# Mutating a minibinder against the Rho-GAP domain of myosin-IXa

The target was the Rho-GAP domain of rat unconventional myosin-IXa. Domains of this family switch off Rho GTPases by accelerating GTP hydrolysis.

Target sequence: VELSRLTSEDRAVPLVVEKLINYIEMHGLYTEGIYRKSGSTNKIKELRQGLDTDAESVNLDDYNIHVIASVFKQWLRDLPNPLMTFELYEEFLRAMGLQERKETIRGVYSVIDQLSRTHLSTLERLIFHLVRIALQEDTNRMSANALAIVFAPCILRCPDTTDPLQSVQDISKTTTCVELIVVEQMNKY

Starting binder, 63 residues: SSDDEKKKVKKMLKELEEILDRIKKNGKATKKDIKRLKEILKYLFGDDMKDVYKDIYDYVYKR

Structure prediction before any mutation:
Amino acid sequence: VELSRLTSEDRAVPLVVEKLINYIEMHGLYTEGIYRKSGSTNKIKELRQGLDTDAESVNLDDYNIHVIASVFKQWLRDLPNPLMTFELYEEFLRAMGLQERKETIRGVYSVIDQLSRTHLSTLERLIFHLVRIALQEDTNRMSANALAIVFAPCILRCPDTTDPLQSVQDISKTTTCVELIVVEQMNKY
Amino acid sequence: SSDDEKKKVKKMLKELEEILDRIKKNGKATKKDIKRLKEILKYLFGDDMKDVYKDIYDYVYKR
């Protein structure tokens, strides 16, 4: 389901996103390996189907925290247009090719400003969440880099799915792009 | 620590690129390269990134 169909004038961020992030911030912020470790494949499928059927009725207390985290990454990865969009993919990568860090940061944020309201608001919610996780790295062992590695393939995906070699060749840039955004938001606090 | 992790990730990404480049040039994947490819992808993307490496794996296997 397209992200725009899950939002409205009164809801800038999808309910599923808010529900999953709020739960993980309440119960998983200090969990070692959050977002890197996985839960039961069967439980992941069960929770995902429940969220797709009626997100409001799902009780997240029924699931291991790693199942919940895995489902959130899967949910992001399954968006038909990724969170940072196919349309802007090459612009993000081009910004990452700039020589100086200040130019790179400015370029990346200029591309972010081109996102629709829905994609921008949801990305902001996600990035703030990742900042909260990264700030607890001493306990959860998840740095901004570690989070960027596991989230970049979910949210900044190569539009050409017929040549996955290209997306692998881009991994350094896509990972660094997501890491840069997380780090820059960490520096504001 | 974090700097050591970044160095390991960078090295593994370079190795991943070298493996895929060999497969592209040779048109075939060796069993050794496939095994190492899977190890790198699992390490980099974690336990539940099966879907991410499935596209790469299918690309390699169909070659």

The site on the target was mostly helical. It offered nonpolar surface at Ile149, Pro153, Pro164, Leu165, Val168 and Ile171, polar groups at Ser167, Gln169 and Ser172, and charges at Lys73, Arg77 and Glu179.

All structures and effects on binding were estimates from a structure prediction model, presumably reasonable but never measured. Each mutant was made from, and compared with, the best design so far, called the reference.

1. The first mutant combined Leu44Pro and Phe45Gly in the binder's second helix. Leu44 had grazed target Arg36, Ile149 and Val150, while Phe45 had rested on target Pro153 and Ile171. The pair was predicted to be severely damaging and was discarded. The binder could no longer be placed reliably on the target. Proline and glycine both destabilize helices, so the fold may have suffered along with the aromatic contact.

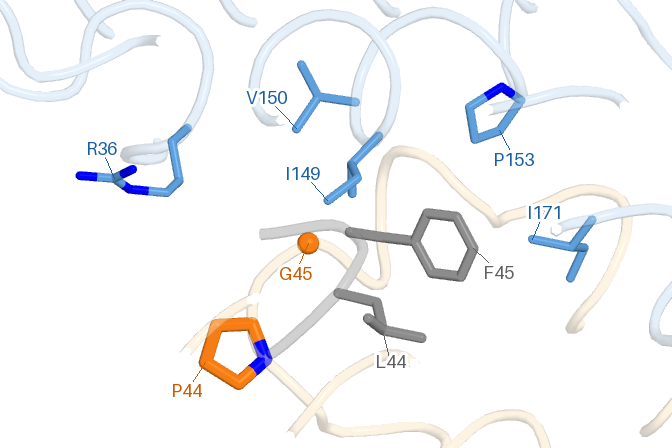
Leu44Pro and Phe45Gly with target Arg36, Ile149, Pro153 and Ile171, showing old side chains in gray, new ones in orange and target residues in blue. Here and below, any dashes link polar atoms that lie close in one sampled model; some don't hold up in repeat predictions, and the text doesn't count them.

2. Phe45Tyr was paired with Val52Asn in the third helix. Both original residues had touched target Pro153, and Phe45 had also reached Ile171. This mutant greatly outperformed the starting design in silico and became the reference. Tyr45 kept both partners and added target Ile149, while Asn52 stayed against Pro153 and formed a hydrogen bond with target Arg77. Binder Ser2 and Lys24 gained hydrogen bonds to target Glu137 and Gln169, although bonds to target Arg36 and Ser70 disappeared. Broader packing and a polar partner for arginine were both plausible benefits, but they could not be separated.

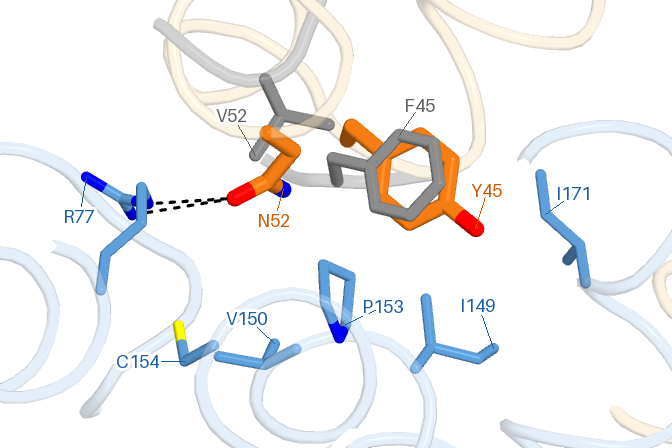
Phe45Tyr and Val52Asn with target Arg77, Ile149, Pro153 and Ile171.

3. Leu41Met and Leu44Lys replaced two leucines of the second helix, the first just reaching target Ile171 and the second lying against target Ile149. The combination was predicted to be strongly deleterious and was dropped. No dependable binding arrangement emerged. A charge beside isoleucine could have been costly, though the methionine might also have been responsible.

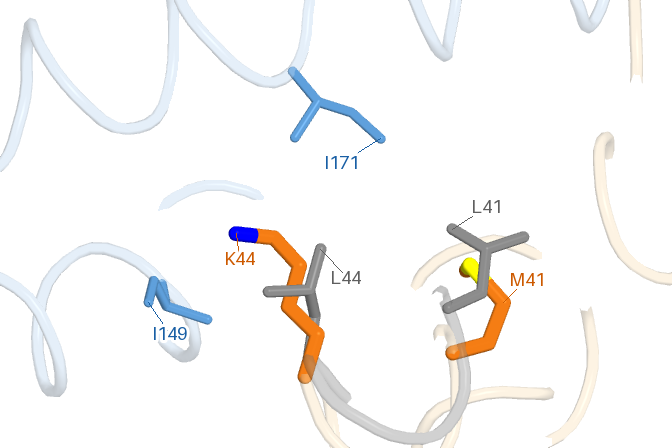
Leu41Met and Leu44Lys with target Ile149 and Ile171.

4. Leu13Gln, in the first helix, accompanied Leu41Glu. Leu13 had covered target Ile171 and Ser172, and Leu41 had brushed Ile171. In silico the mutant underperformed by a wide margin, so the reference stood. The binder shifted, leaving Gln13 only faintly touching target Ile149 and Thr175, and Glu41 without a stable partner. Together, the polar replacements probably weakened hydrophobic packing around Ile171 or within the binder.

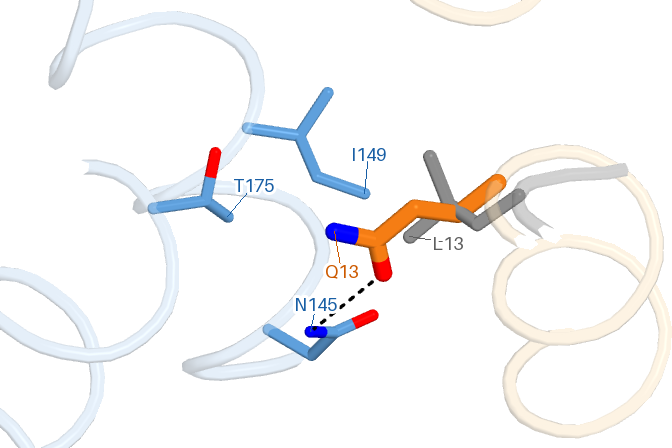
Leu13Gln with target Asn145, Ile149 and Thr175, the old binder superimposed on the new pose.

5. Asn52Val restored the original valine, alongside Tyr53Leu in the adjoining loop. Asn52 had engaged target Arg77 and Pro153, and Tyr53 had lain across target Pro153, Ser167 and Ile171. Predicted to be highly damaging, the pair was not kept. Val52 merely skimmed target Val168, Leu53 made no lasting contact, and binder Asp51 stopped packing against Arg77. The loss of the hydrogen bond, the ring or both could account for the result.

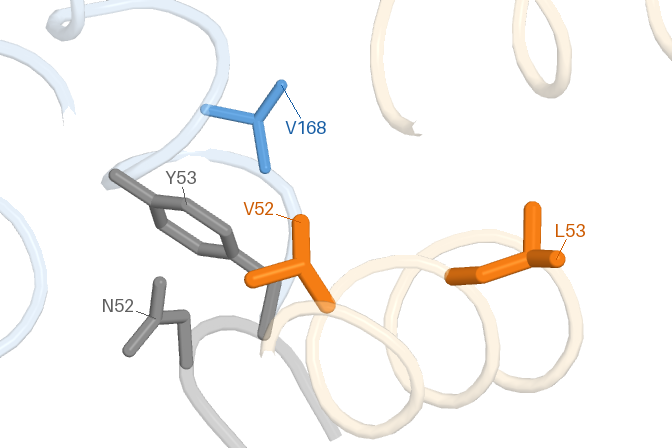
Asn52Val and Tyr53Leu with target Val168, the old binder superimposed on the new pose.

6. Leu13Phe changed only the leucine that sat against target Ile171 and Ser172. It was predicted to be beneficial and was carried into the reference. Phe13 preserved those contacts and extended to target Thr175. The larger, flat side chain apparently covered more of the target helix while keeping the position nonpolar.

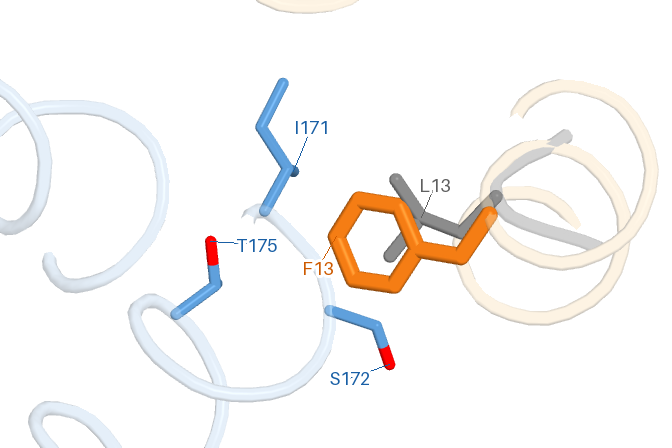
Leu13Phe with target Ile171, Ser172 and Thr175.

7. Tyr59Arg altered a residue of the fourth helix that had leaned on target Leu165. The mutant heavily underperformed the reference in silico and was set aside. Arg59 lay against target Pro164 instead, while binder Asp55 lost that proline and binder Tyr53 moved from target Pro153 to Val168. A flexible, charged chain was probably a poor substitute for a ring on this nonpolar patch.

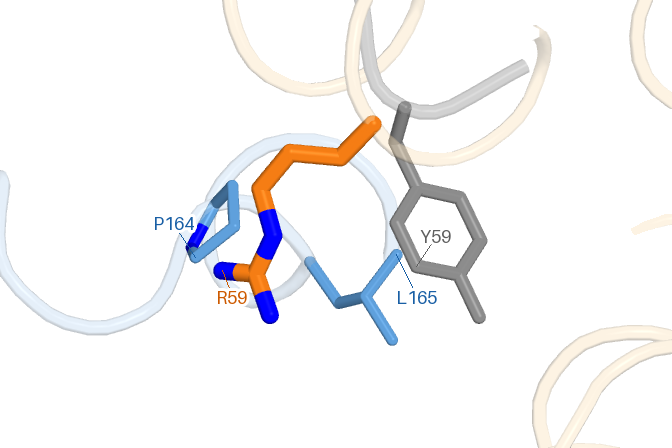
Tyr59Arg with target Pro164 and Leu165.

8. Lys6Arg and Tyr53Arg were introduced together. Lys6 had touched target Asn145 and formed a salt bridge with Glu179, and Tyr53 had contacted target Pro153, Ser167 and Ile171. The pair was predicted to be neutral, leaving the reference unchanged. In a shifted pose, Arg6 kept the salt bridge, and Arg53 met Pro153 and hydrogen-bonded to Ser167. Gains and losses across the interface seemed to balance.

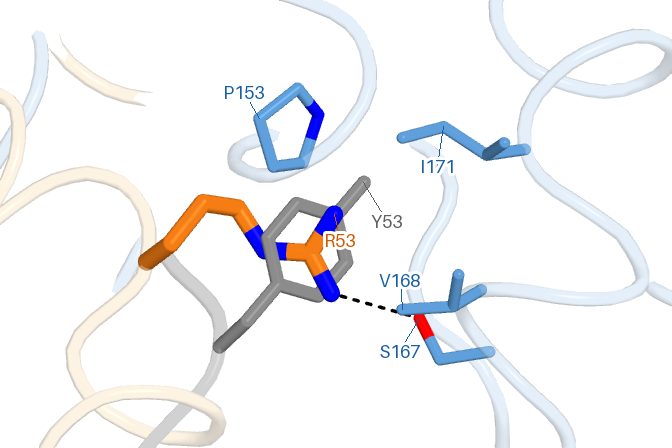
Tyr53Arg with target Pro153, Ser167, Val168 and Ile171.

9. Glu17Gln removed a charge from a residue in marginal contact with target Ser172. The mutation was predicted to be tolerated, with no clear gain, and was not adopted. Gln17 made an equally slight contact with target Gln169, suggesting that this peripheral position contributed little in either form.

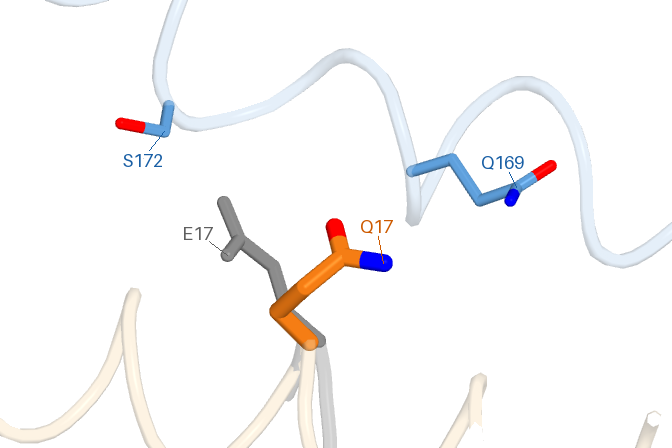
Glu17Gln with target Gln169 and Ser172.

10. Tyr45Met replaced the ring that spanned target Ile149, Pro153 and Ile171. This change was predicted to be deleterious, and tyrosine stayed. Met45 held only Ile149, although binder Leu16 picked up Ile171. Methionine is hydrophobic, but its slender, flexible chain probably filled this space less well than a ring.

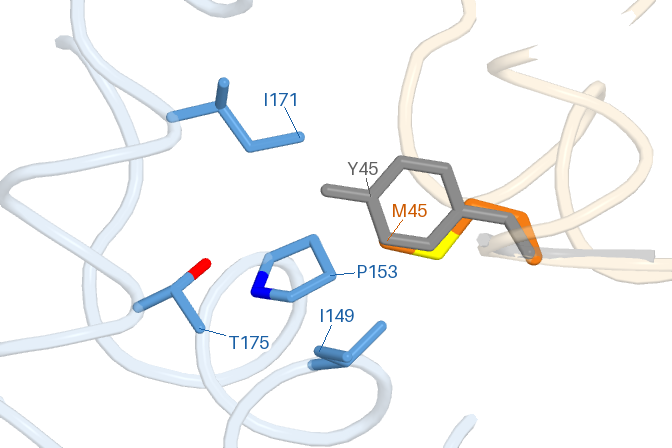
Tyr45Met with target Ile149, Pro153, Ile171 and Thr175.

11. Tyr53Phe was combined with Asp55Glu in the fourth helix. Tyr53 had met target Pro153, Ser167 and Ile171, and Asp55 had touched target Pro164. The mutant underperformed in silico and was rejected. Phe53 exchanged Ser167 for target Val168, while Glu55 remained on Pro164. These small differences did not reveal whether the missing hydroxyl or the longer acid mattered.

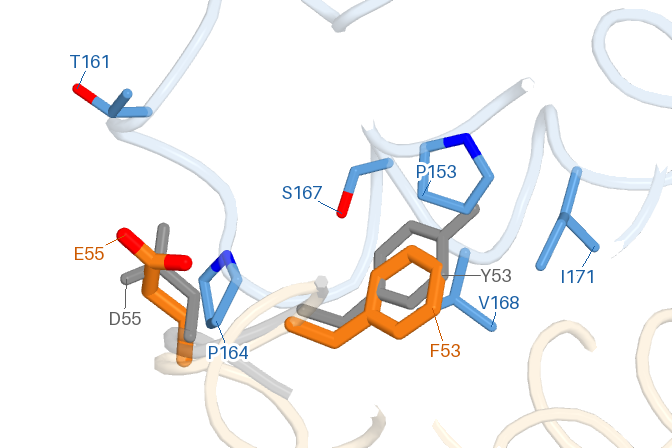
Tyr53Phe and Asp55Glu with target Pro153, Pro164, Ser167, Val168 and Ile171.

12. Leu41Met now appeared alone, at a position only lightly touching target Ile171. It was predicted to be very damaging, so leucine was retained. Met41 had no persistent target contact, binder Asp47 lost its hydrogen bond to target Ser38, and binder Tyr53 parted from target Ser167. The contacts hardly explained so large an effect. Leu41 may have supported the binder's own packing, which would also fit mutants 3 and 4.

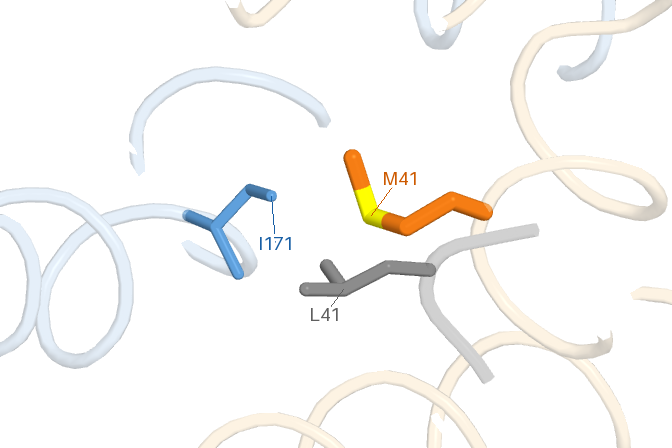
Leu41Met with target Ile171.

13. Phe13Arg exchanged the ring lying over target Ile171, Ser172 and Thr175 for a basic side chain. The mutant underperformed drastically in silico and went no further. Arg13 only grazed target Ser172 and Thr176. Binder Ser2, Lys6 and Val9 also lost their respective contacts with target Glu137, Glu179 and Ile149, implying that a hydrophobic residue at position 13 seated this whole end of the helix.

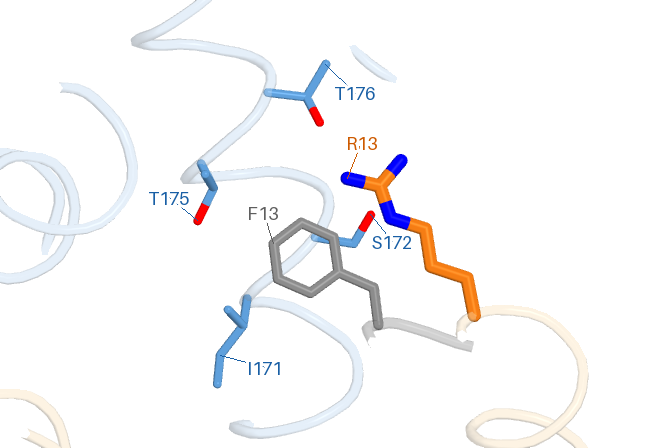
Phe13Arg with target Ile171, Ser172, Thr175 and Thr176.

14. Asp51Glu lengthened an acid that both packed against target Arg77 and formed a salt bridge with it. The effect was predicted to be neutral, and the reference kept aspartate. Glu51 made the same interactions, presumably because the flexible arginine could accommodate a carboxylate at either distance.

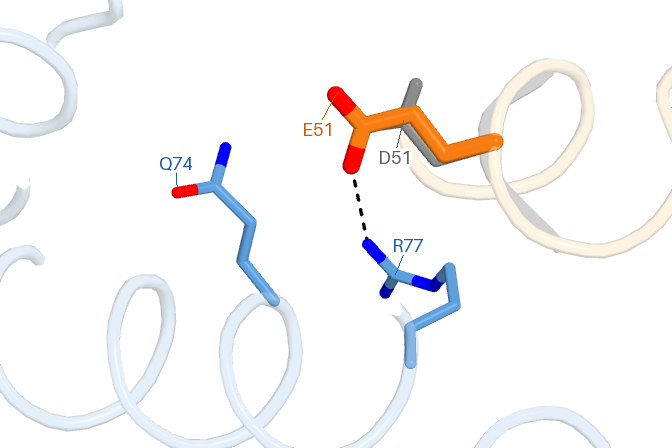
Asp51Glu with target Gln74 and Arg77.

15. Leu16Ile and Asp21Asn both lay in the first helix, where Leu16 had pressed against target Val168 and Asp21 had just reached target Gln169. Together they were predicted to be damaging, and neither was kept. Ile16 retained only a glancing contact with Val168, and Asn21 had no steady partner. Branching nearer the backbone may have spoiled the fit at position 16, but the lost charge could also have contributed.

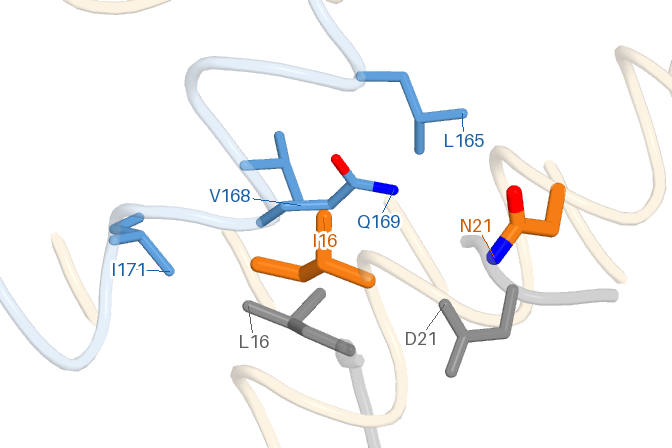
Leu16Ile and Asp21Asn with target Leu165, Val168, Gln169 and Ile171.

16. Leu20Thr placed a smaller, polar residue where leucine had contacted target Leu165, Val168 and Gln169. The mutation was predicted to be advantageous and entered the reference. Thr20 kept these contacts and added a hydrogen bond to Gln169, while binder Asp21 and Lys24 gained bonds to target Gln169 and Gln166, respectively. This polar network apparently outweighed the separation of binder Tyr45 from target Pro153 and of binder Asp47 from target Ser38.

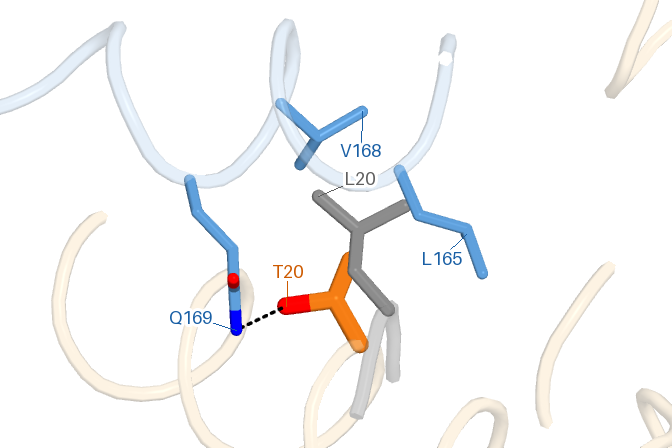
Leu20Thr with target Leu165, Val168 and Gln169.

17. Asp48Ser came with Asp55Glu. Asp48 had formed a salt bridge with target Lys73, while Asp55 had touched target Thr161 and hydrogen-bonded to Ser167. The pair was predicted to be sharply deleterious and was discarded. Ser48 scarcely reached target Ser38 and Lys73, Glu55 kept only Thr161, and binder Asp51 lost its salt bridge to target Arg77. Weaker charge pairing was a likely cause, although Asp55Glu, also present in mutant 11, could not be cleared.

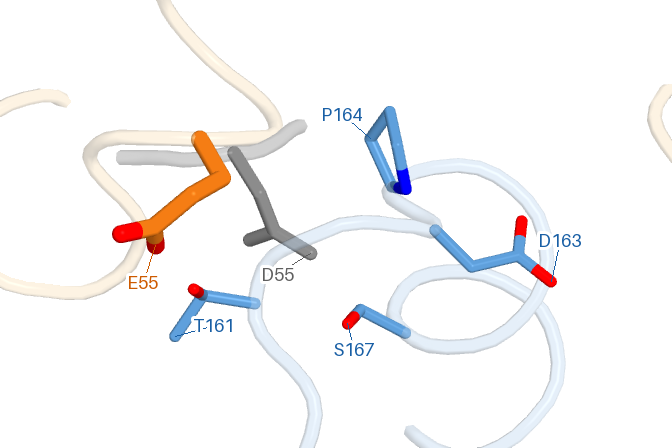
Asp55Glu with target Thr161, Asp163, Pro164 and Ser167.

18. Asn52Ile replaced the amide that hydrogen-bonded to target Arg77 and rested on Pro153. In silico this mutant greatly underperformed, and asparagine remained. Ile52 made little contact with Arg77, and binder Asp51 lost both its packing and its salt bridge there. Asn52 therefore seemed to help hold the arginine in place, a role that neither isoleucine nor the valine of earlier designs could fill by hydrogen bonding.

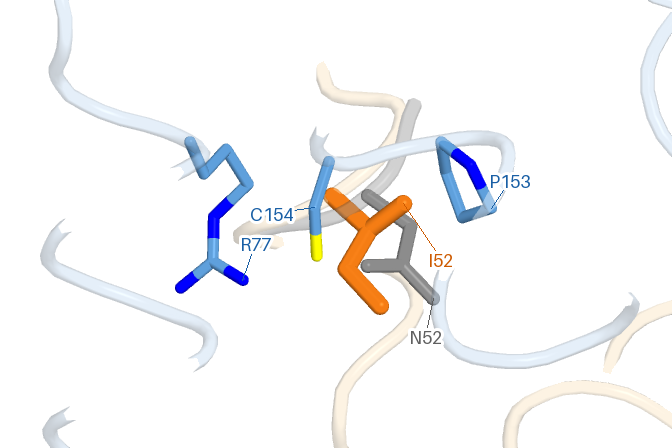
Asn52Ile with target Arg77, Pro153 and Cys154.

The best design overall was mutant 16, carrying Leu13Phe, Leu20Thr, Phe45Tyr and Val52Asn. It far outperformed the starting binder in silico, and its interface was modelled with confidence.

Final sequence: SSDDEKKKVKKMFKELEEITDRIKKNGKATKKDIKRLKEILKYLYGDDMKDNYKDIYDYVYKR

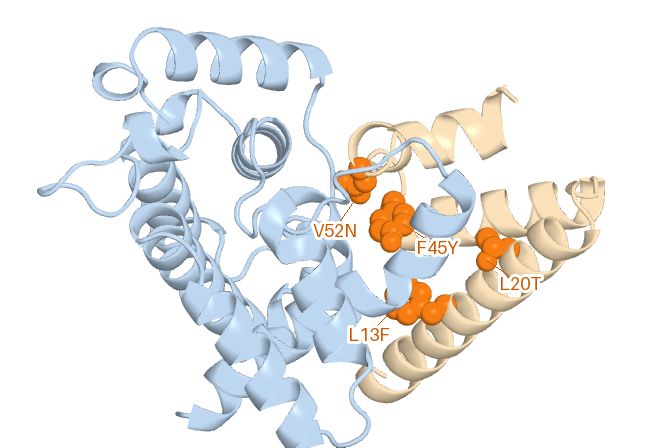
The final complex, with the target in pale blue, the binder in pale orange and side chains that differ from the start as orange spheres.

The predictions favored a binder that covered the target's nonpolar surface with large side chains. Phenylalanine was preferred at binder position 13, over target Ile171, Ser172 and Thr175, and tyrosine at positions 45 and 59, against target Ile149 and the Pro164–Leu165 patch, respectively. Binder Leu16, Leu44 and Tyr53 added to this layer, though none was mutated alone, and arginine at 53 was tolerated alongside Lys6Arg. Binder Leu41 was favored despite its minimal contact with the target.

Around that layer, the predictions favored matched polar partners: asparagine at binder position 52 and either acid at 51 for target Arg77, threonine at 20 for target Gln169, and a basic residue at 6 for target Glu179. Aspartates at binder positions 48 and 55, facing target Lys73 and Ser167, were supported only by double mutants. The clearest changes to avoid were arginine at binder position 13 or 59, methionine at 41 or 45, a branched hydrophobic residue at 52, and the pairing of proline and glycine in the second helix.